Changing an antibody Fv against the ribonuclease P protein component

The target is the ribonuclease P protein component from Verrucomicrobiaceae: MRLPAARRLRSSSEFARVRAEGTSVSGKFVIVNALRHPDGGLWRSGVITSRKVGGAVQRNLARRRLREIIRQSAIQDGVWVVTVARWRILEASYEELKQDWMRAARRARILQQEAAVPGTP

The starting Fv, numbered sequentially along its heavy (H:) and light (L:) chains, is: VH: EVQLVESGGDLVKPGGSLKLSCAASGFTFSAGSMSWVRQTPDKRLEWVATIFYVYNVSYYPDSVKGRFTISRDNAKNTLYLQMSSLKSEDSAMYYCARKNGRYDGELHYWGQGTLVTVSA VL: DIVMTQSPSSLTVTAGEKVTMSCTSSQSLLDEYDPDYYITWYQQKPGQPPKVLIYWNTKRASGVPDRFTGSGSGTDFTLTISSVQAEDLAVYYCQNDDVGRLTFGGGTKLELK

A model of the two together, with the target as the first chain:
């Protein structure tokens, strides 16, 4: 399923604003940039692929996987998130990429609180 | 522990073909990438091929593109380099190498190499 | 298409001296979105494969002594050995990684008087 238009960042100025004003958290495969708006509103996201990811095929693969991870995530409203794909992203399995994104997103404090997980190993 | 063992190097005539193997142990092919790098007699290091496991994407420099093919057999945990239309400038020690899975992006693991000599 | 040029091609020094060698790329390696440089420095002794010293331009690989330091930005990158030891006699290579396309410098041979 695709994100609704209201959940997507669209313009280069929106991307630039998140990068300039937001918090940046680097993972192994991603960089998560997050900007919290004081006025609230729906969360919105965008994906950037660095040229270091590769050609069009590689960049499209990276974007597809990240968009799926983000679509399944529980991002807090009032947040704009820009996810940058890093050069090693094609080395990651889907699960490794998801875990890297989730760790970065938790450190950026943009995920909704989860209920405690009973019996966590 | 990660170990890489190359084999299949030989003396071949120009225009010939050769298939190199790299037997890997201490990890399974599930993610990451592996590369072939050669060292010519003048001690220069020259990248030859890279394969990414997840999407089976492969890259080559122009010097070998169309003549060399990198591939893998996940069941045998083995990397291959199929070489054809060999030239004298392809004579080198051929290494397989793998990036460190815990650290970011350096070719940490190298085999001891297999020698390829292209001579009439 | 990136070319890595190392200089000098060889150095002869006395034990304990500071050594600096450079690696220059044909294009800037700066990226608008990912600020890290994926430059690796290798040490190679005769009869052995290359060994990683420095990765990501400035990070020491596990077990590499503090005397090895990587630095630089843009097109110009440097490996420094603050006090050369006899065991540091080797050829040193820089390498750029452009999404699995690897480009090596021509090497710098370090010799001890």

All structures and binding outcomes here are computed predictions, and none has been measured experimentally.

1. Changing H:lysine 99 to leucine and L:aspartate 97 to threonine gives a design that ranks far lower than its parent, the starting Fv. In the parent, H:Lys99 of CDR-H3 forms a salt bridge with the target's Glu91, while L:Asp97 of CDR-L3 rests against the target's Trp87. The variant has no reliable pose to inspect. Leucine cannot pair with a carboxylate, so the missing bridge is a plausible cause, though either change could contribute.

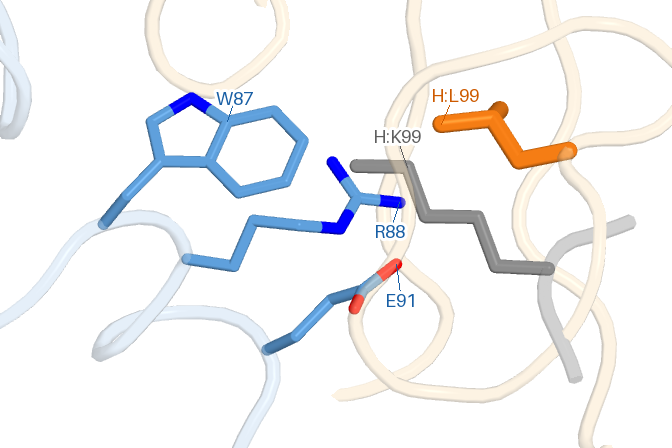
H:lysine 99 to leucine near the target's Trp87, Arg88 and Glu91, with the old side chain gray, the new one orange and target residues blue. In every panel, a dashed line is a polar contact in that particular model; the text counts only contacts that most of the models share.

2. With H:glycine 32 to asparagine and H:lysine 99 to glutamate, the ranking again falls far below the parent's. Both original residues hold the target's Glu91, H:Gly32 of CDR-H1 through a hydrogen bond between backbones. The model cannot place this variant with confidence. Glutamate would face a like charge, and asparagine may crowd a close backbone approach.

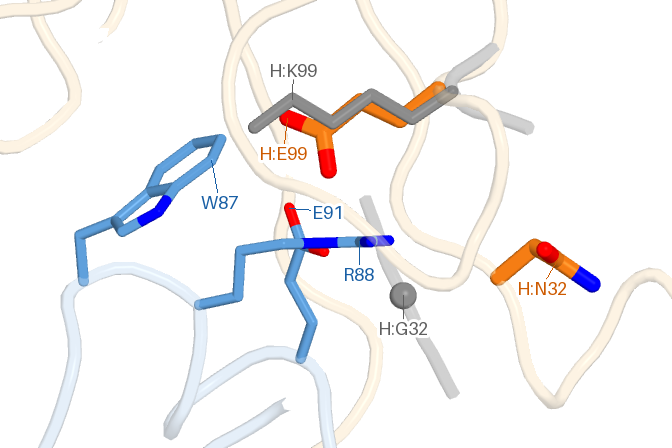
H:lysine 99 to glutamate and H:glycine 32 to asparagine, laid onto the parent's pose beside the target's Trp87, Arg88 and Glu91.

3. H:phenylalanine 52 to tyrosine, together with L:aspartate 98 to arginine, leaves the ranking about where it was. The new ring in CDR-H2 lies against the target's Leu90 and Glu91 just as the old one did, so a hydroxyl seems to be tolerated. Position L:98 stays at the fringe of the target's Lys52, which may explain why reversing its charge matters little. The parent stays.

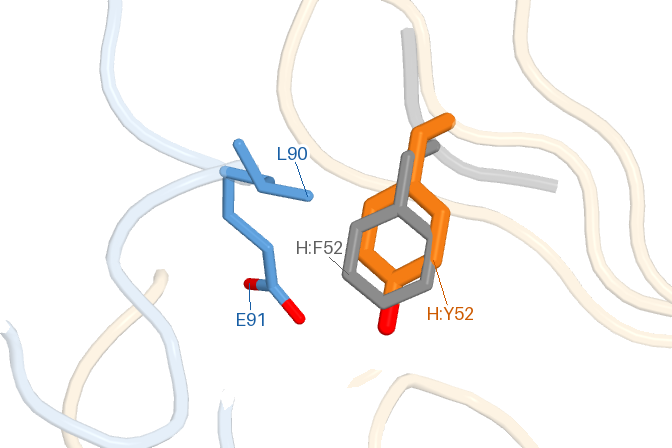
H:phenylalanine 52 to tyrosine beside the target's Leu90 and Glu91.

4. The design with H:arginine 102 to asparagine and L:valine 99 to alanine ranks higher and becomes the parent. H:Arg102 only grazed the target's Lys28, whereas asparagine makes a backbone hydrogen bond to it and takes a positive charge away from that lysine's neighborhood. L:Ala99 sits more lightly on the target's Lys52, Val53 and Gly54 than valine did. The gain could come from the new bond, from relieved crowding, or from both.

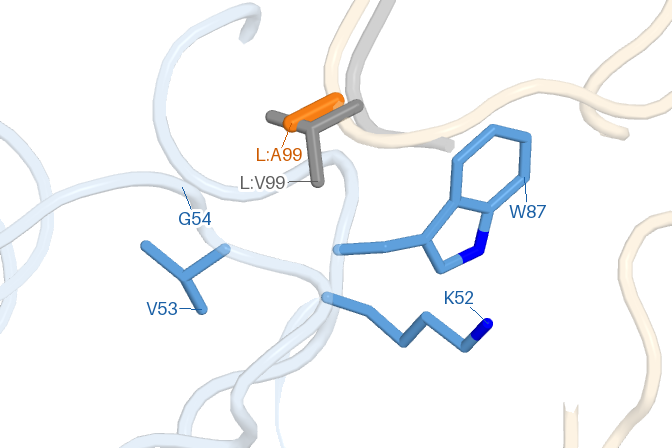
L:valine 99 to alanine near the target's Lys52, Val53, Gly54 and Trp87.

5. Taking H:tyrosine 103 to lysine and L:tyrosine 33 to arginine ranks lower than the new parent. H:Tyr103 lay against the target's Lys28, Phe29, Arg88 and Glu96, with hydrogen bonds to the last two; lysine hardly reaches Arg88. L:Tyr33 of CDR-L1 covered the target's Arg19 and the strand residues Ile48 and Val84. Arginine keeps Ile48, meets Ser50 and bonds to the Thr49 backbone, but gives up Val84 and brings its charge close to Arg19. Aromatic rings probably suit these partly greasy, partly basic surfaces better than cations do.

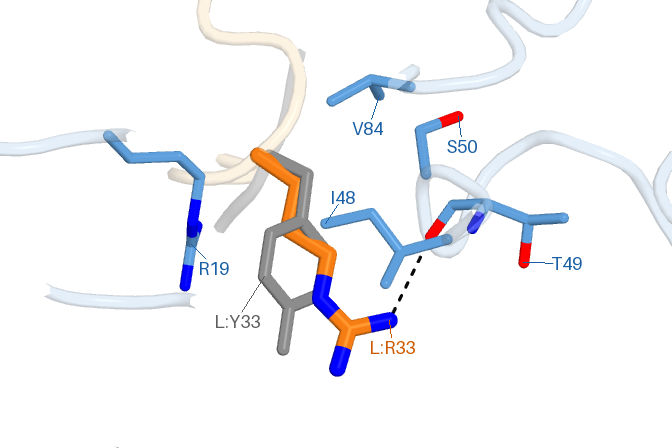
L:tyrosine 33 to arginine among the target's Arg19, Ile48, Thr49, Ser50 and Val84.

6. Changing H:tyrosine 55 to asparagine and L:aspartate 98 to threonine makes little difference to the ranking, and the parent is kept. The shorter H:Asn55 loses the tyrosine's hydrogen bond to the target's Arg65 and its packing on Arg65 and Leu90, and merely brushes Leu61. Meanwhile L:Thr98, L:Tyr38 and the L:Ala99 backbone all engage the target's Lys52. Either these gains offset the loss, or the tyrosine contributes less than its contacts suggest.

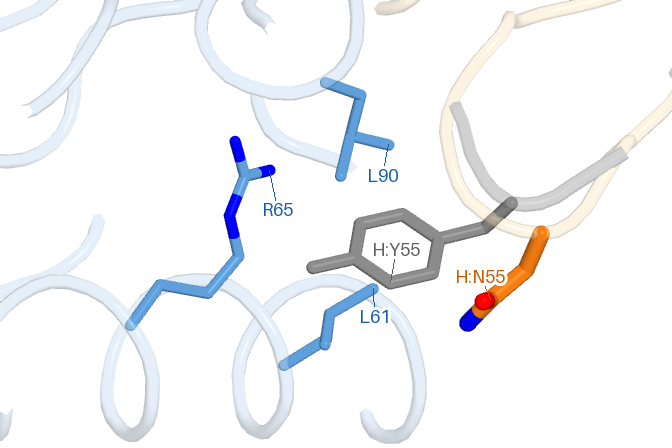
H:tyrosine 55 to asparagine near the target's Leu61, Arg65 and Leu90.

7. H:phenylalanine 52 to serine with H:asparagine 100 to histidine ranks far lower. No trustworthy pose emerges. In the parent, H:Asn100 makes only glancing contact with the target's Arg88, while H:Phe52 covers Leu90 and Glu91. Serine is too small to replace that ring, which makes it the likelier culprit, although the bulkier histidine cannot be cleared.

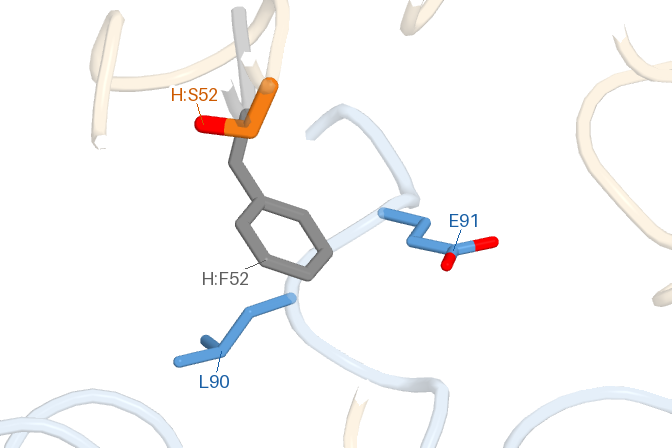
H:phenylalanine 52 to serine beside the target's Leu90 and Glu91.

8. Pairing H:phenylalanine 52 to aspartate with L:aspartate 36 to tyrosine sends the design far down the ranking. Its placement on the target is uncertain, so the explanation rests on the parent. Aspartate at H:52 would put a negative charge against the target's hydrophobic Leu90 and acidic Glu91, and tyrosine at L:36 removes a salt bridge to the target's Arg86. Either could be costly.

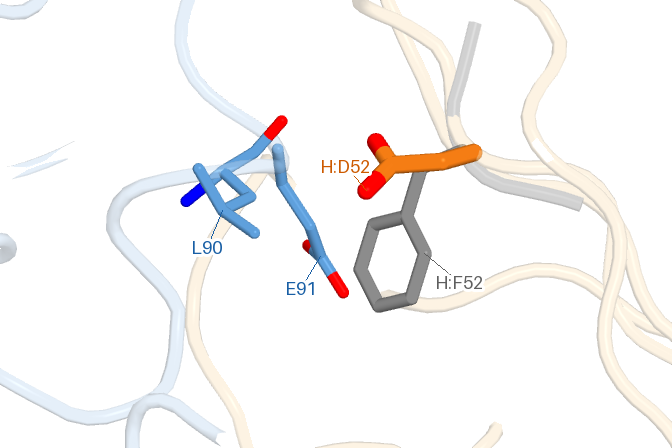
H:phenylalanine 52 to aspartate, laid onto the parent's pose beside the target's Leu90 and Glu91.

9. A design carrying L:tyrosine 38 to leucine and L:aspartate 97 to isoleucine ranks lower than the parent. Both new side chains still lean on the target's Trp87, but leucine cannot make the tyrosine's hydrogen bonds to Arg86 and Trp87. Contacts shift elsewhere too, and the backbone bond from H:Gly32 to the target's Glu91 disappears. Hydrophobic packing alone seems insufficient around this tryptophan.

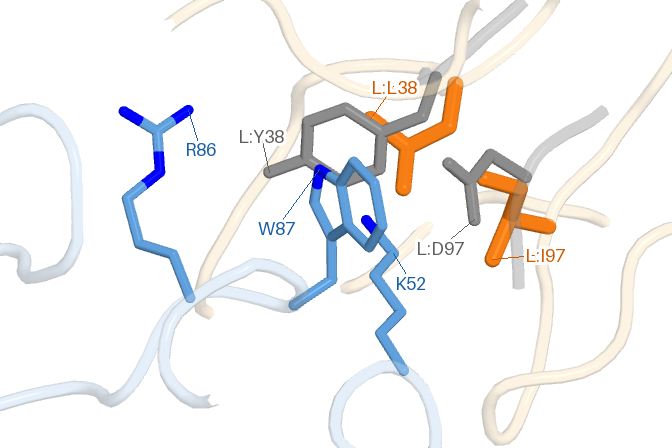
L:tyrosine 38 to leucine and L:aspartate 97 to isoleucine near the target's Lys52, Arg86 and Trp87.

10. L:aspartate 31 to asparagine plus L:tyrosine 38 to aspartate also ranks lower. L:Asp38 keeps its packing and hydrogen bond with the target's Trp87 and adds a salt bridge to Arg88, but loses the bond to Arg86. L:Asn31 gives up a hydrogen bond to the target's Ser50 and most of its contact with Lys52. The new bridge apparently does not repay these losses, which include an acid next to a lysine.

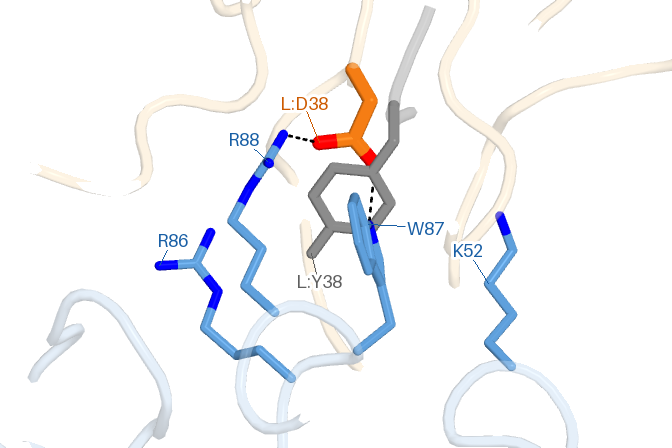
L:tyrosine 38 to aspartate among the target's Lys52, Arg86, Trp87 and Arg88.

11. With H:alanine 31 to serine and H:valine 57 to threonine, the design ranks about level with the parent, which is retained. H:Ser31 trades packing on the target's Ser93 for a hydrogen bond to Glu96, and H:Thr57 skims the target's Gln58 as valine did. Both positions seem peripheral enough to accept a hydroxyl without much consequence.

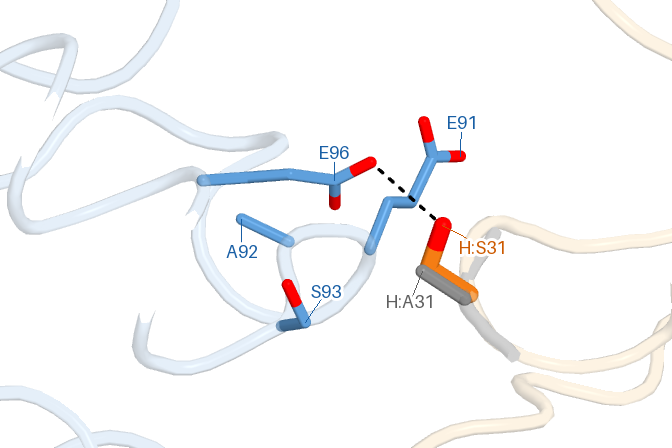
H:alanine 31 to serine near the target's Glu91, Ala92, Ser93 and Glu96.

12. Changing H:tyrosine 55 to glutamine and H:aspartate 104 to tyrosine lowers the ranking. Glutamine settles against the target's Leu61 and lets go of Arg65 and Leu90. Position H:104 has only marginal contact with the target's Arg88 before and after. Since design 6 lost the same tyrosine at little cost, removing an acid near Arg88 may matter here, or the compensation seen at Lys52 may simply be missing.

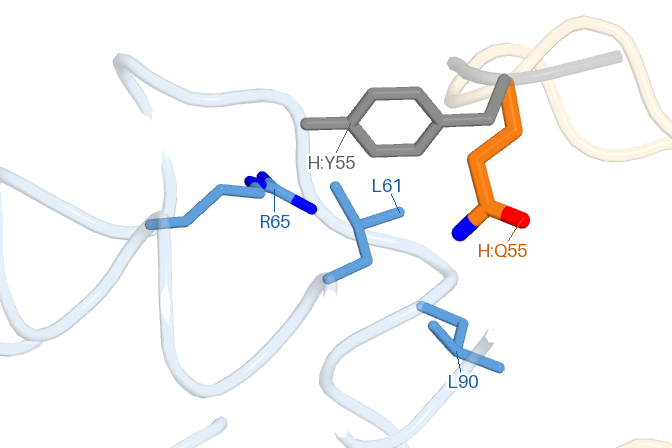
H:tyrosine 55 to glutamine near the target's Leu61, Arg65 and Leu90.

13. H:phenylalanine 29 to leucine combined with H:glycine 101 to arginine ranks higher, and this design takes over as parent. Where glycine had no steady contact, H:Arg101 forms a salt bridge with the target's Glu96 and a backbone hydrogen bond to Lys28. L:Asp98 also gains a bridge to the target's Lys52 and H:Phe52 reaches Trp87, while a few hydrogen bonds elsewhere lapse. Position H:29 stays off the target, so arginine is the more obvious explanation, though it is not tested alone.

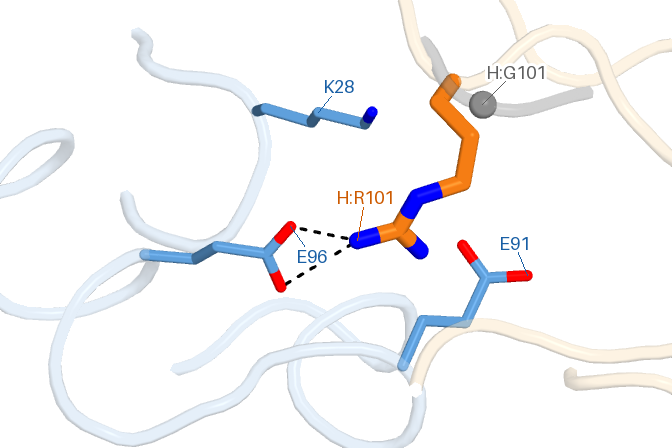
H:glycine 101 to arginine near the target's Lys28, Glu91 and Glu96.

14. Reverting H:leucine 29 to phenylalanine and L:alanine 99 to valine ranks lower than that parent. Valine adds the target's Val53 to the alanine's contacts with Lys52 and Trp87, yet L:Asp98 loses its bridge to Lys52 and H:Phe52 slips off Trp87. The larger side chain may disturb the fit around it. An indirect effect of H:29, which still has no steady target contact, is also possible.

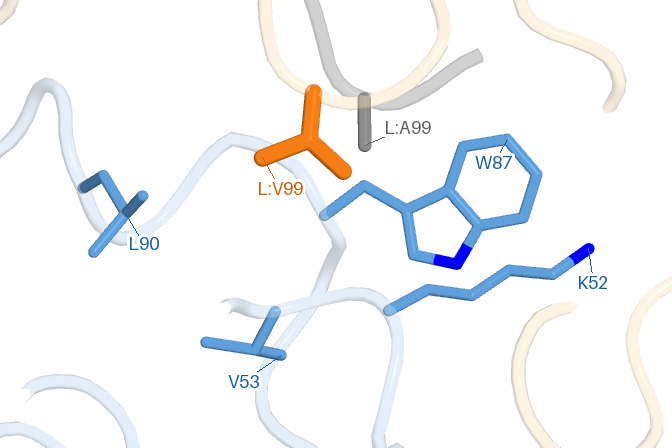
L:alanine 99 to valine among the target's Lys52, Val53, Trp87 and Leu90.

15. The ranking is lower too with H:tyrosine 103 to alanine and L:alanine 99 to phenylalanine. In this parent H:Tyr103 only brushes the target's Lys28, so little direct contact is sacrificed. L:Phe99 reaches the target's Val53 as valine did, and again H:Phe52 loses Trp87. The repetition suggests that bulk at L:99 costs more than its extra packing earns.

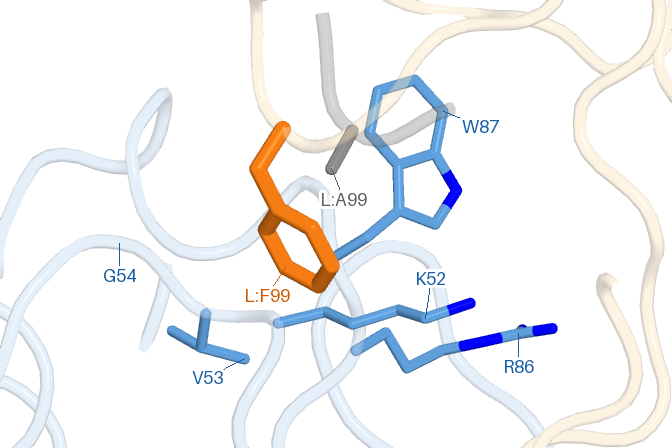
L:alanine 99 to phenylalanine near the target's Lys52, Val53, Gly54, Arg86 and Trp87.

16. H:tyrosine 53 to phenylalanine with H:glutamate 106 to glycine ranks higher and is carried forward. Neither position contacts the target steadily, before or after. Elsewhere H:Asp104 comes near the like-charged Glu91 of the target, and L:Asp34 loses packing on Ile31, so the contacts do not explain the gain. A change in loop shape or overall charge is conceivable.

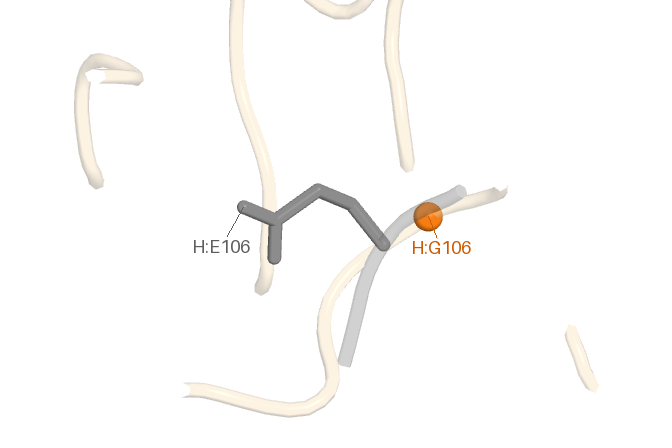
H:glutamate 106 to glycine, with no target residue close enough to be drawn.

Design 16 is the best overall, ranking far higher than the start, with a confidently predicted interface. It carries H:Leu29, H:Phe53, H:Arg101, H:Asn102, H:Gly106 and L:Ala99.

Its sequence is: VH: EVQLVESGGDLVKPGGSLKLSCAASGFTLSAGSMSWVRQTPDKRLEWVATIFFVYNVSYYPDSVKGRFTISRDNAKNTLYLQMSSLKSEDSAMYYCARKNRNYDGGLHYWGQGTLVTVSA VL: DIVMTQSPSSLTVTAGEKVTMSCTSSQSLLDEYDPDYYITWYQQKPGQPPKVLIYWNTKRASGVPDRFTGSGSGTDFTLTISSVQAEDLAVYYCQNDDAGRLTFGGGTKLELK

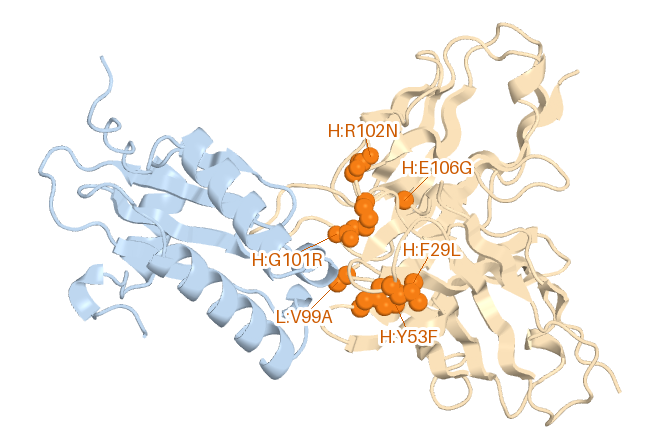
The whole final complex, with the target pale blue, the binder pale orange and the side chains that differ from the start as orange spheres.

The predictions favor a binder that grips the target's stretch from Arg86 to Glu96, although every change came paired, so individual preferences remain inferences. The target's Glu91 is best met by a cation at H:99, with H:Gly32 and H:Ser33 supplying hydrogen bonds. Its neighbor Leu90 calls for an aromatic ring at H:52, either phenylalanine or tyrosine, and its Glu96 suits a long basic side chain at H:101.

On the target's basic side, the favored designs offer acids: L:Asp34 and L:Asp36 to Arg86, H:Asp104 to Arg88 and L:Asp98 to Lys52, though L:98 tolerated substitution in earlier parents. Tyrosine fits at L:38, where it combines packing on the target's Trp87 with a hydrogen bond to Arg86, and at L:33, over the target's Arg19, Ile48 and Val84. A small residue is preferred at L:99, while H:31 and H:57 accept conservative changes.

The predictions argue against removing or reversing the charge at H:99, putting a small polar residue at H:52, bringing a cation up to the target's Arg19, or giving up the tyrosines at L:38 and H:103. Extra packing or a new salt bridge is not enough to raise the ranking when the surrounding contacts suffer.